Interviewer: A phenylalanine sits in a loop of our target, a RelE/ParE family plasmid stabilization protein from Capnocytophaga, facing a nanobody binder.

The target is: MEIIWSKGAIRSLNATLKYWIKHNKSDAYSKKLYKMVSDELSNLSEKIESKVLVPFFEPDKILIDKKYSIFYKVNWENNELLIVRFWDNRRNPANLKLKIKEL

The starting nanobody is: QVQLVESGGGLVQAGGSLRLSCAVSGRTFSKLAIGWFRQAPGKEREFVAGIYVSNGRTYVADSAKGRFTISRDNAKNSVYLQMDSLKPEDTALYYCAADRNFYDRSSGEIILYRYWGQGTQVTVSS

Co-folded model of the target and the binder:
Amino acid sequence: MEIIWSKGAIRSLNATLKYWIKHNKSDAYSKKLYKMVSDELSNLSEKIESKVLVPFFEPDKILIDKKYSIFYKVNWENNELLIVRFWDNRRNPANLKLKIKEL
Amino acid sequence: QVQLVESGGGLVQAGGSLRLSCAVSGRTFSKLAIGWFRQAPGKEREFVAGIYVSNGRTYVADSAKGRFTISRDNAKNSVYLQMDSLKPEDTALYYCAADRNFYDRSSGEIILYRYWGQGTQVTVSS
């Protein structure tokens, strides 16, 4: 599947990578985290395509390094894996808002 | 626009069967993920079964596994829930739902739509 990041999700990932570079005075963890994200999304895409995972309902998220959640949906029209949020699990959960328009 | 219309609900004795239908309007039927949910009075709505129309992949919740089967008929733009070995605890208002999710390149936003039908009542008597 093609992997597509929302503007907000990519911004959140980039902010997290930047935080760790500043905090650690090194890009080592940020490079590792980026690779973990890329590898887990490729694995998720393969599981969806191979019917191992049926993402219509739960779970619509995956964990990265036990610290982050990636919230996702599928665009079946275009065979796209949509990355809706990249979320730091230590933040206030009241600030996590997924906008599903129920019609 | 996607519109969903459920039918096939009714009153049935325990151990009986019903087939629910979800008729889907619009040109995107083949690309939808469609599911059945149910809600009993005083309870939260729960997922029962789902199907990817494009490839026929199905998932059935543990409470219905082995008793309920979800299927599609592409010619009629319809999804079916075959419910066998019905129990009184299956009594609920049954809804079909469709997910449509897409990327808007102009805004860079991901748009998440879920469409609901009006529901069809299933009542299973002892």

How do they meet?

Designer: That residue is Phe56, numbering sequentially along each chain rather than by an antibody scheme. The binder's Ala33, Phe47 and Tyr52 surround it, while CDR3, the third binding loop, runs along the target's strands and tail. Every structure and binding outcome here is a computer prediction, not a measurement.

Interviewer: What does the replacement G35R do in CDR1?

Designer: Gly35 only grazes the target's Phe56 and Phe57. Arginine is predicted to diminish binding sharply, and no reliable pose emerges. There is probably no room for a long, charged side chain beside those rings.

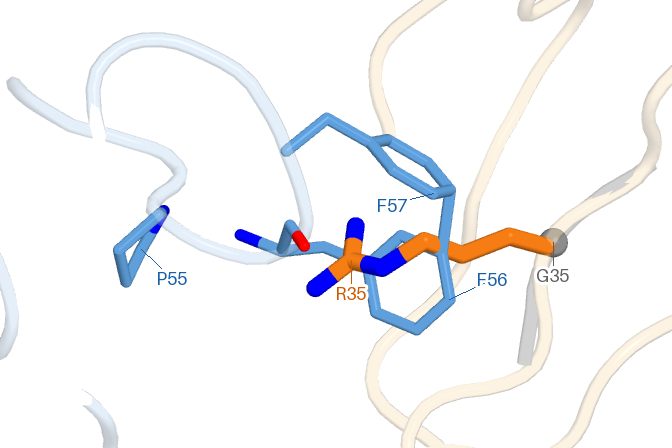
G35R overlaid on the earlier pose near target Phe56 and Phe57, with the old residue gray, the new orange and the target blue. Dashes in these pictures mark polar contacts in a single prediction; the description keeps to bonds found in a majority of the models.

Interviewer: And N101F, F102E and Y113E in CDR3?

Designer: Asn101 touches target Lys73 and hydrogen-bonds to the Val74 backbone, Phe102 brushes Asn75 and Leu82, and Tyr113 rests on Lys101 and Leu103. This variant is predicted to diminish binding greatly. Phe101 packs without the hydrogen bond, Glu102 has no steady partner, and Glu113 loses Leu103. Any of these losses might outweigh the contacts gained elsewhere.

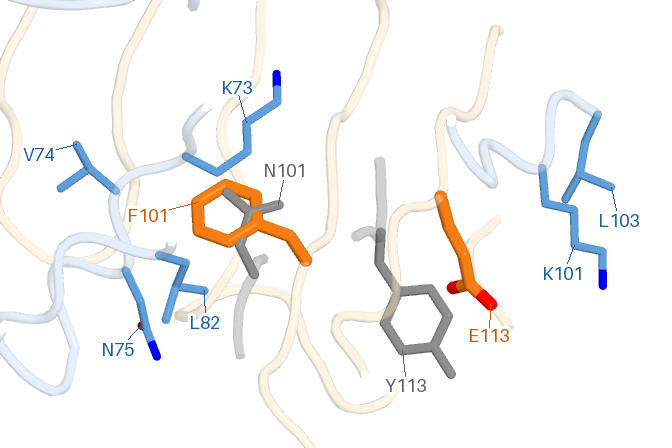
N101F and Y113E with target Lys73, Val74, Lys101 and Leu103.

Interviewer: What about I34M in CDR1 with R57S in CDR2?

Designer: Ile34 skims target Phe56, while Arg57 bonds to the backbone of Ile48 and Glu49 and lies against Lys51. Predicted binding is essentially unchanged. Met34 stays peripheral, and Ser57 hydrogen-bonds to Lys51. Relief of charge repulsion may offset the lost bonds. Neither replacement is kept.

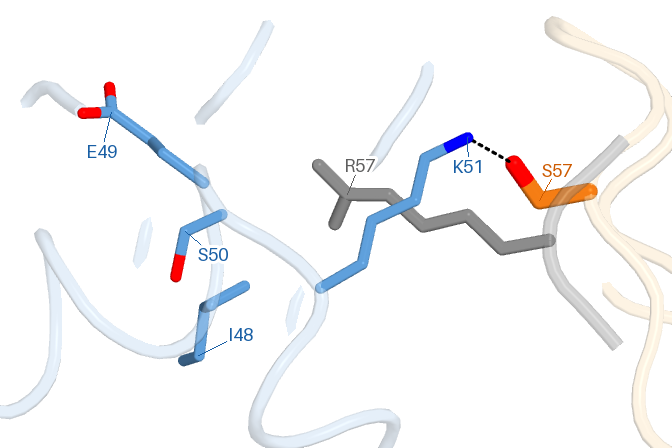
R57S with target Ile48, Glu49 and Lys51.

Interviewer: How do G108T and I110V fare in CDR3?

Designer: Gly108 pairs its backbone with target Lys7, and Ile110 nestles against Ser6, Leu82, Ile83 and Val84. Together they are predicted to diminish binding severely, leaving the pose uncertain. Threonine may strain the loop, or valine may underfill a hydrophobic patch.

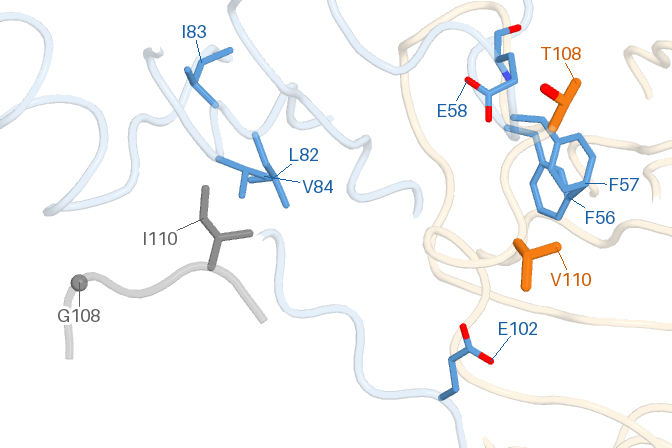
G108T and I110V overlaid on the earlier pose, with target Leu82, Ile83 and Val84.

Interviewer: And A97M with F102L, in the same loop?

Designer: Ala97 has no steady contact, and Phe102 lightly touches target Asn75 and Leu82. The pair is predicted to diminish binding. Met97 reaches target Phe57, but binder Trp116 loses its backbone bond to Leu103, so the added bulk may shift the neighboring tail.

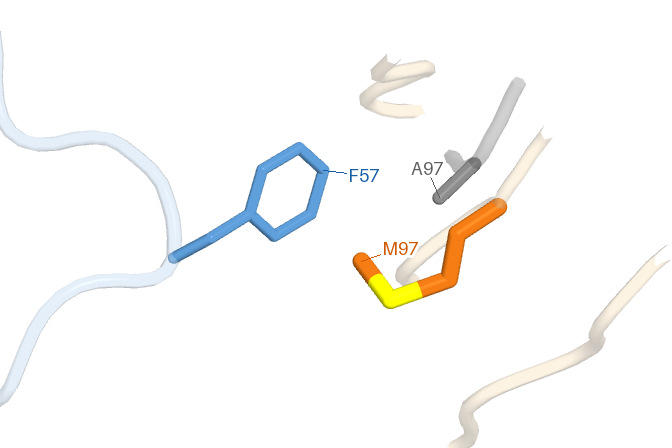
A97M with target Phe57.

Interviewer: What happens with Y59N in CDR2 and N101W in CDR3?

Designer: Tyr59 grazes target Val54, and Asn101 holds the Val74 backbone. Predicted binding is greatly diminished, with no dependable pose. Both variants with an aromatic at binder position 101 fare badly, suggesting that the small polar side chain matters, though neither isolates it.

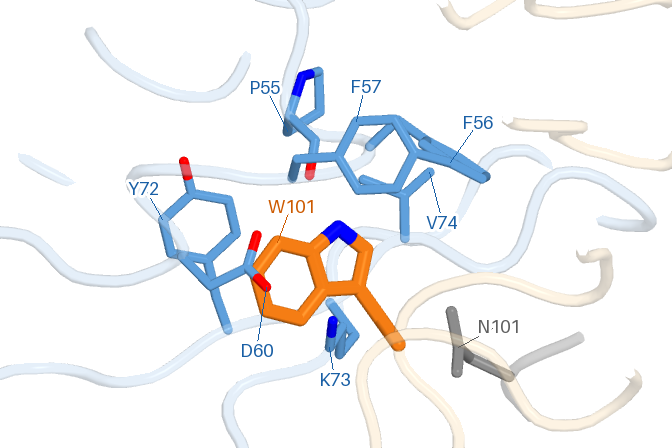
N101W overlaid on the earlier pose, with target Phe56, Lys73 and Val74.

Interviewer: What does L112F do alone?

Designer: Leu112, in CDR3, sits among target Lys73, Val84 and Ile100, its backbone bonded to Lys101. Phenylalanine is predicted to diminish binding. It keeps those contacts and adds Pro59 and Lys99, so contacts don't explain the drop. Perhaps the ring fits awkwardly.

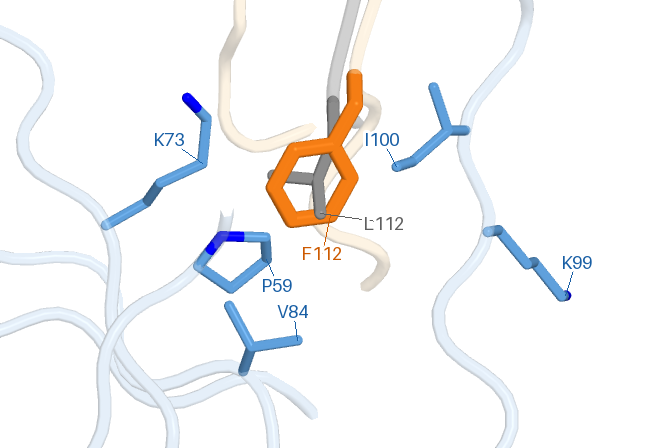
L112F with target Pro59, Lys73, Val84, Lys99 and Ile100.

Interviewer: And L32I, Y59N and Y103N, one in each CDR?

Designer: Leu32 lacks a steady partner, Tyr59 skims target Val54, and Tyr103 leans on Ile4. The combination is predicted to diminish binding steeply, and the binder cannot be placed reliably. Losing aromatic packing could be responsible, and Y59N is a suspect shared with the N101W variant.

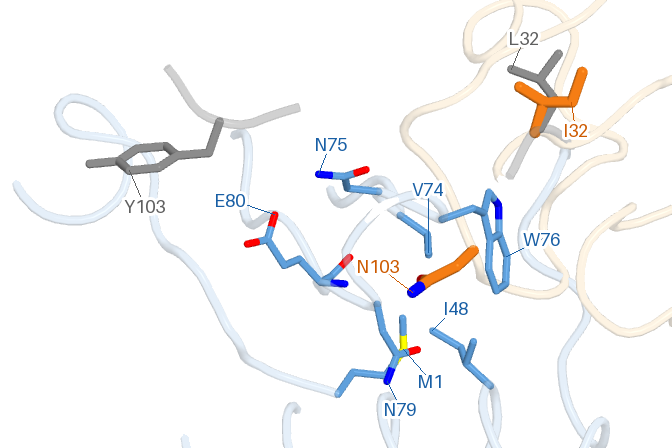
Y103N and L32I overlaid on the earlier pose, with target Val74, Asn75 and Trp76.

Interviewer: How about D99N and I110H in CDR3?

Designer: Asp99 forms a salt bridge with target Lys73, and Ile110 covers the strand from Leu82 to Val84. These replacements are predicted to diminish binding heavily, without a credible pose. Removing the charge and putting a polar ring on hydrophobic residues are both plausible causes.

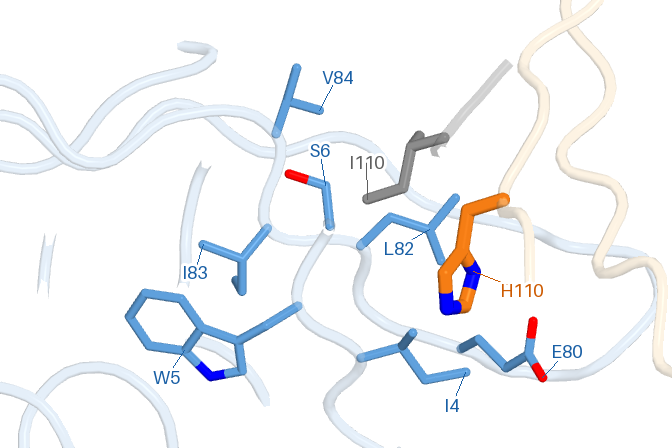
I110H overlaid on the earlier pose, with target Ser6, Leu82, Ile83 and Val84.

Interviewer: What if R114E reverses a CDR3 charge?

Designer: Arg114 lies near the target's positive Lys73, touches Ile100, and pairs its backbone with Lys101 and Leu103. Binding is predicted to stay about level. Glu114 merely brushes the tail, and binder Trp116 loses its hydrogen bonds there, so removing repulsion may compensate. The starting design remains the parent sequence.

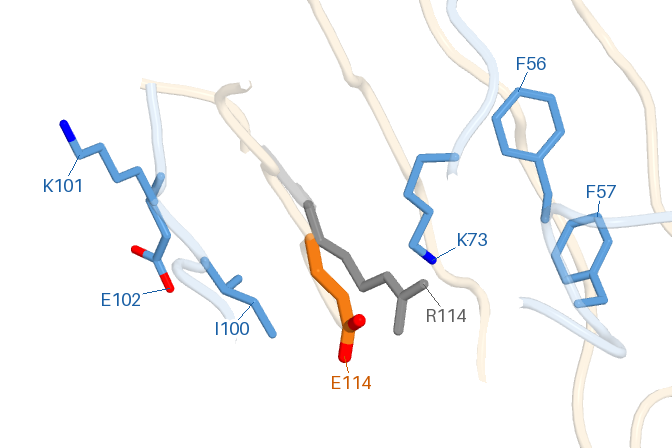
R114E with target Lys73, Ile100, Lys101 and Glu102.

Interviewer: And Y52I in CDR2?

Designer: Tyr52 contacts target Val54, Pro55, Phe56 and Trp76, and hydrogen-bonds to the Phe56 backbone. Isoleucine is predicted to boost binding, and this variant becomes the parent sequence. Ile52 retains only the packing against Phe56 and Trp76. A compact hydrophobic side chain may settle more easily between those rings.

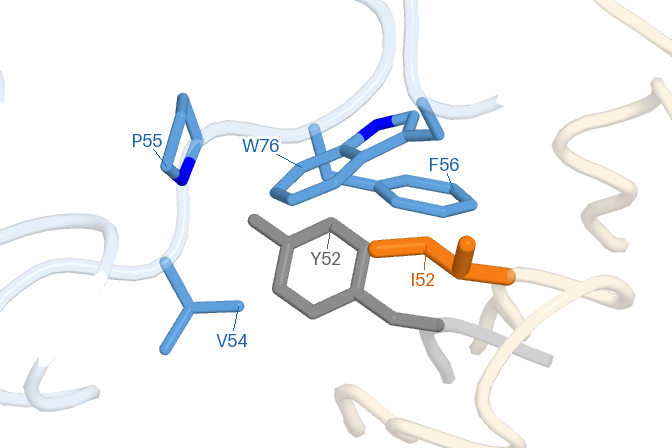
Y52I with target Val54, Pro55, Phe56 and Trp76.

Interviewer: What does R114I do on that background?

Designer: Arg114 now also touches target Phe57 and forms a salt bridge with Glu58. The replacement is predicted to diminish binding. Ile114 keeps Ile100 and the backbone bonds but loses both newer contacts. Since glutamate is tolerated in the earlier parent sequence, this position may prefer a long polar side chain.

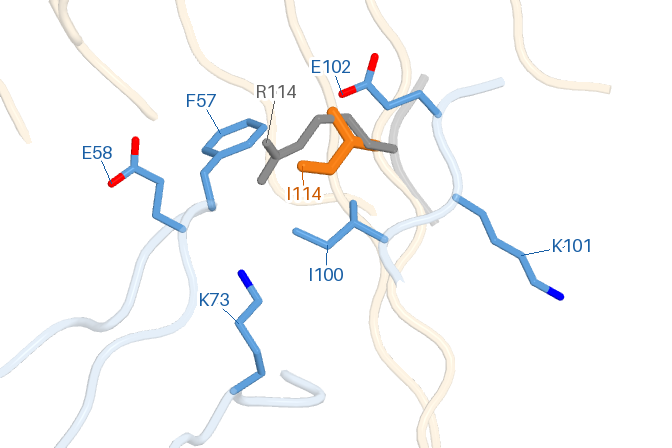
R114I with target Phe57, Glu58, Lys73 and Ile100.

Interviewer: How about D99E, L112I and Y113E in CDR3?

Designer: Asp99 meets target Phe57 and Lys73, Leu112 touches Lys73, Val84 and Ile100, and Tyr113 lies on Lys101 and Leu103. The trio is predicted to boost binding and joins the parent sequence. Each new residue keeps those partners, while binder Arg114 loses its salt bridge and Trp116 its backbone bond. A subtly better fit is possible, but the contacts don't explain the gain or single out a replacement.

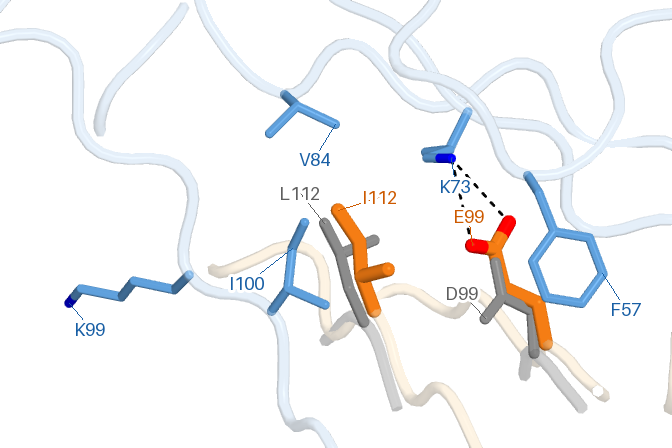
L112I and D99E with target Phe57, Lys73, Val84 and Ile100.

Interviewer: And F102E by itself?

Designer: Phe102 just reaches target Asn75 and Leu82. Predicted binding holds steady, and the replacement is not kept. Glutamate makes the same glancing contacts. With Y113E also accommodated, N101F looks the likeliest culprit in their earlier combination, although the background differs.

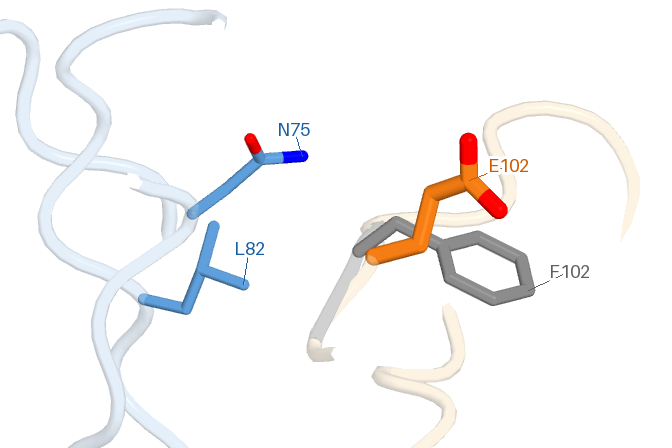
F102E with target Asn75 and Leu82.

Interviewer: What about S54R in CDR2, with Y103E and I111G in CDR3?

Designer: Ser54 grazes target Trp76 and Glu77, Tyr103 contacts Ile4, and Ile111 rests on Lys101. This variant is predicted to diminish binding sharply. Arg54 gains a salt bridge to Glu77 and Glu103 still meets Ile4, but Gly111 loses contact. A floppier loop, or a charge against hydrophobic Ile4, may cost more than the bridge returns.

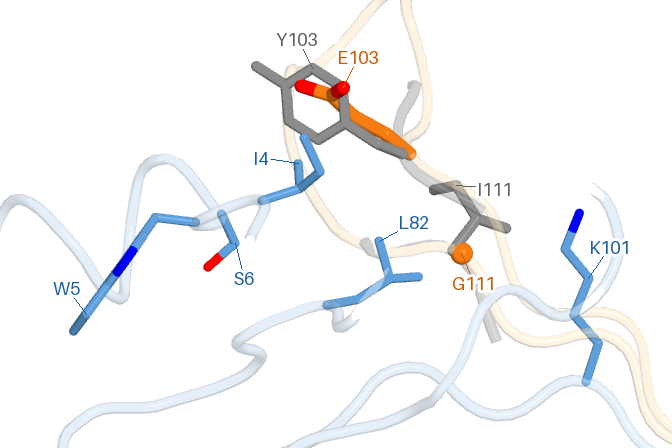
Y103E and I111G with target Ile4 and Lys101.

Interviewer: And G50S in CDR2 with Y115F in CDR3?

Designer: Gly50 hardly reaches target Phe56, and Tyr115 lies against Leu103. A boost in binding is predicted, so both enter the parent sequence. Ser50 now packs against Phe56, binder Ile52 shifts from Phe56 to Val54, and Phe115 keeps Leu103. Serine may fill a small gap, though either replacement could be responsible.

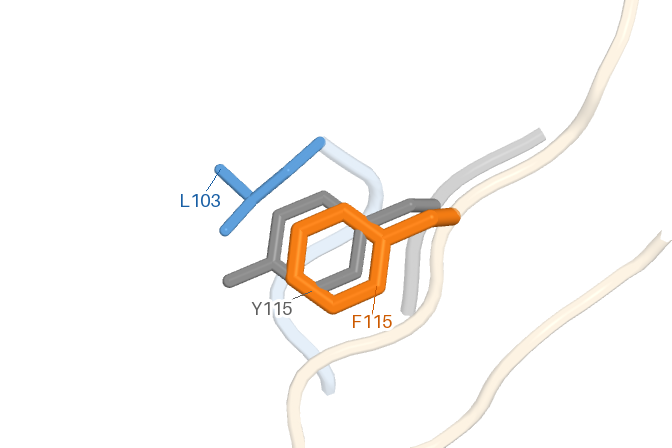
Y115F with target Leu103.

Interviewer: What does E109N do in CDR3?

Designer: Glu109 skims target Ser6 and Gly8. Little change in binding is predicted, so the parent sequence stays. Asn109 has no lasting contact, suggesting that this side chain contributes little.

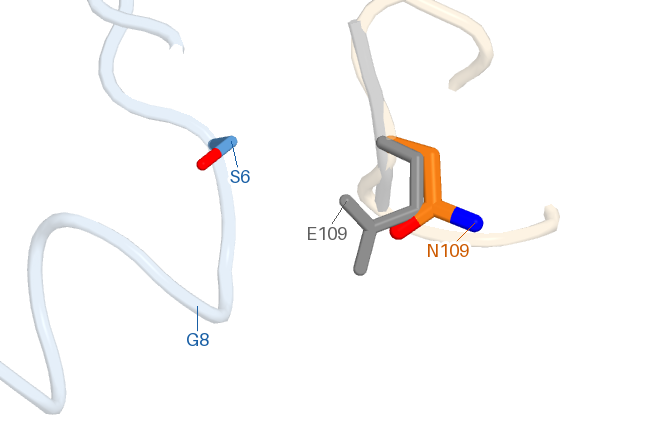
E109N with target Ser6 and Gly8.

Interviewer: Which design comes out best?

Designer: The one carrying G50S, Y52I, D99E, L112I, Y113E and Y115F. It has a confidently modelled interface and is predicted to bind far better than the start.

Its sequence is: QVQLVESGGGLVQAGGSLRLSCAVSGRTFSKLAIGWFRQAPGKEREFVASIIVSNGRTYVADSAKGRFTISRDNAKNSVYLQMDSLKPEDTALYYCAAERNFYDRSSGEIIIERFWGQGTQVTVSS

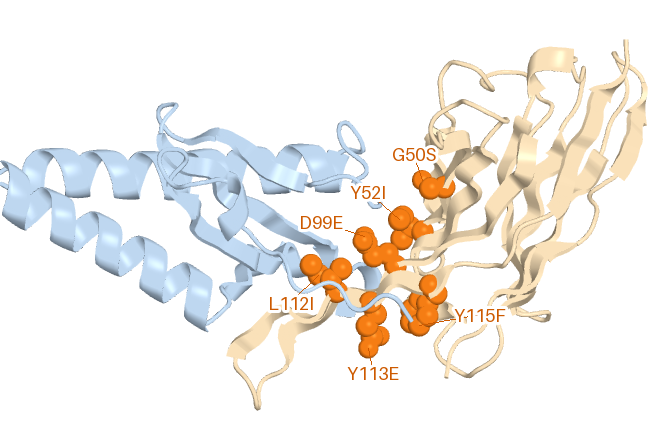
The final complex, with the target pale blue, the binder pale orange and the replaced side chains as orange spheres.

Interviewer: So what does this target want from a binder?

Designer: Around target Phe56, Phe57 and Trp76, the predictions favor the binder's framework aromatics Phe37, Phe47 and Trp116, small residues at 35 and 50, and a compact hydrophobe at 52. They favor an acid at binder position 99 facing target Lys73, and asparagine at 101 bonding to the Val74 backbone. Along the target's strands and tail, they favor aliphatic binder residues at 110 through 112, aromatics at 103 and 115, and backbone pairing through Gly108 and Ile112. Several of these preferences rest on combined replacements.

Binder positions 102 and 109 look tolerant. The predictions argue against arginine at 35, phenylalanine at 112 and isoleucine at 114, and less certainly against bulk at 97 or 101 and thinning the hydrophobic stretch of CDR3.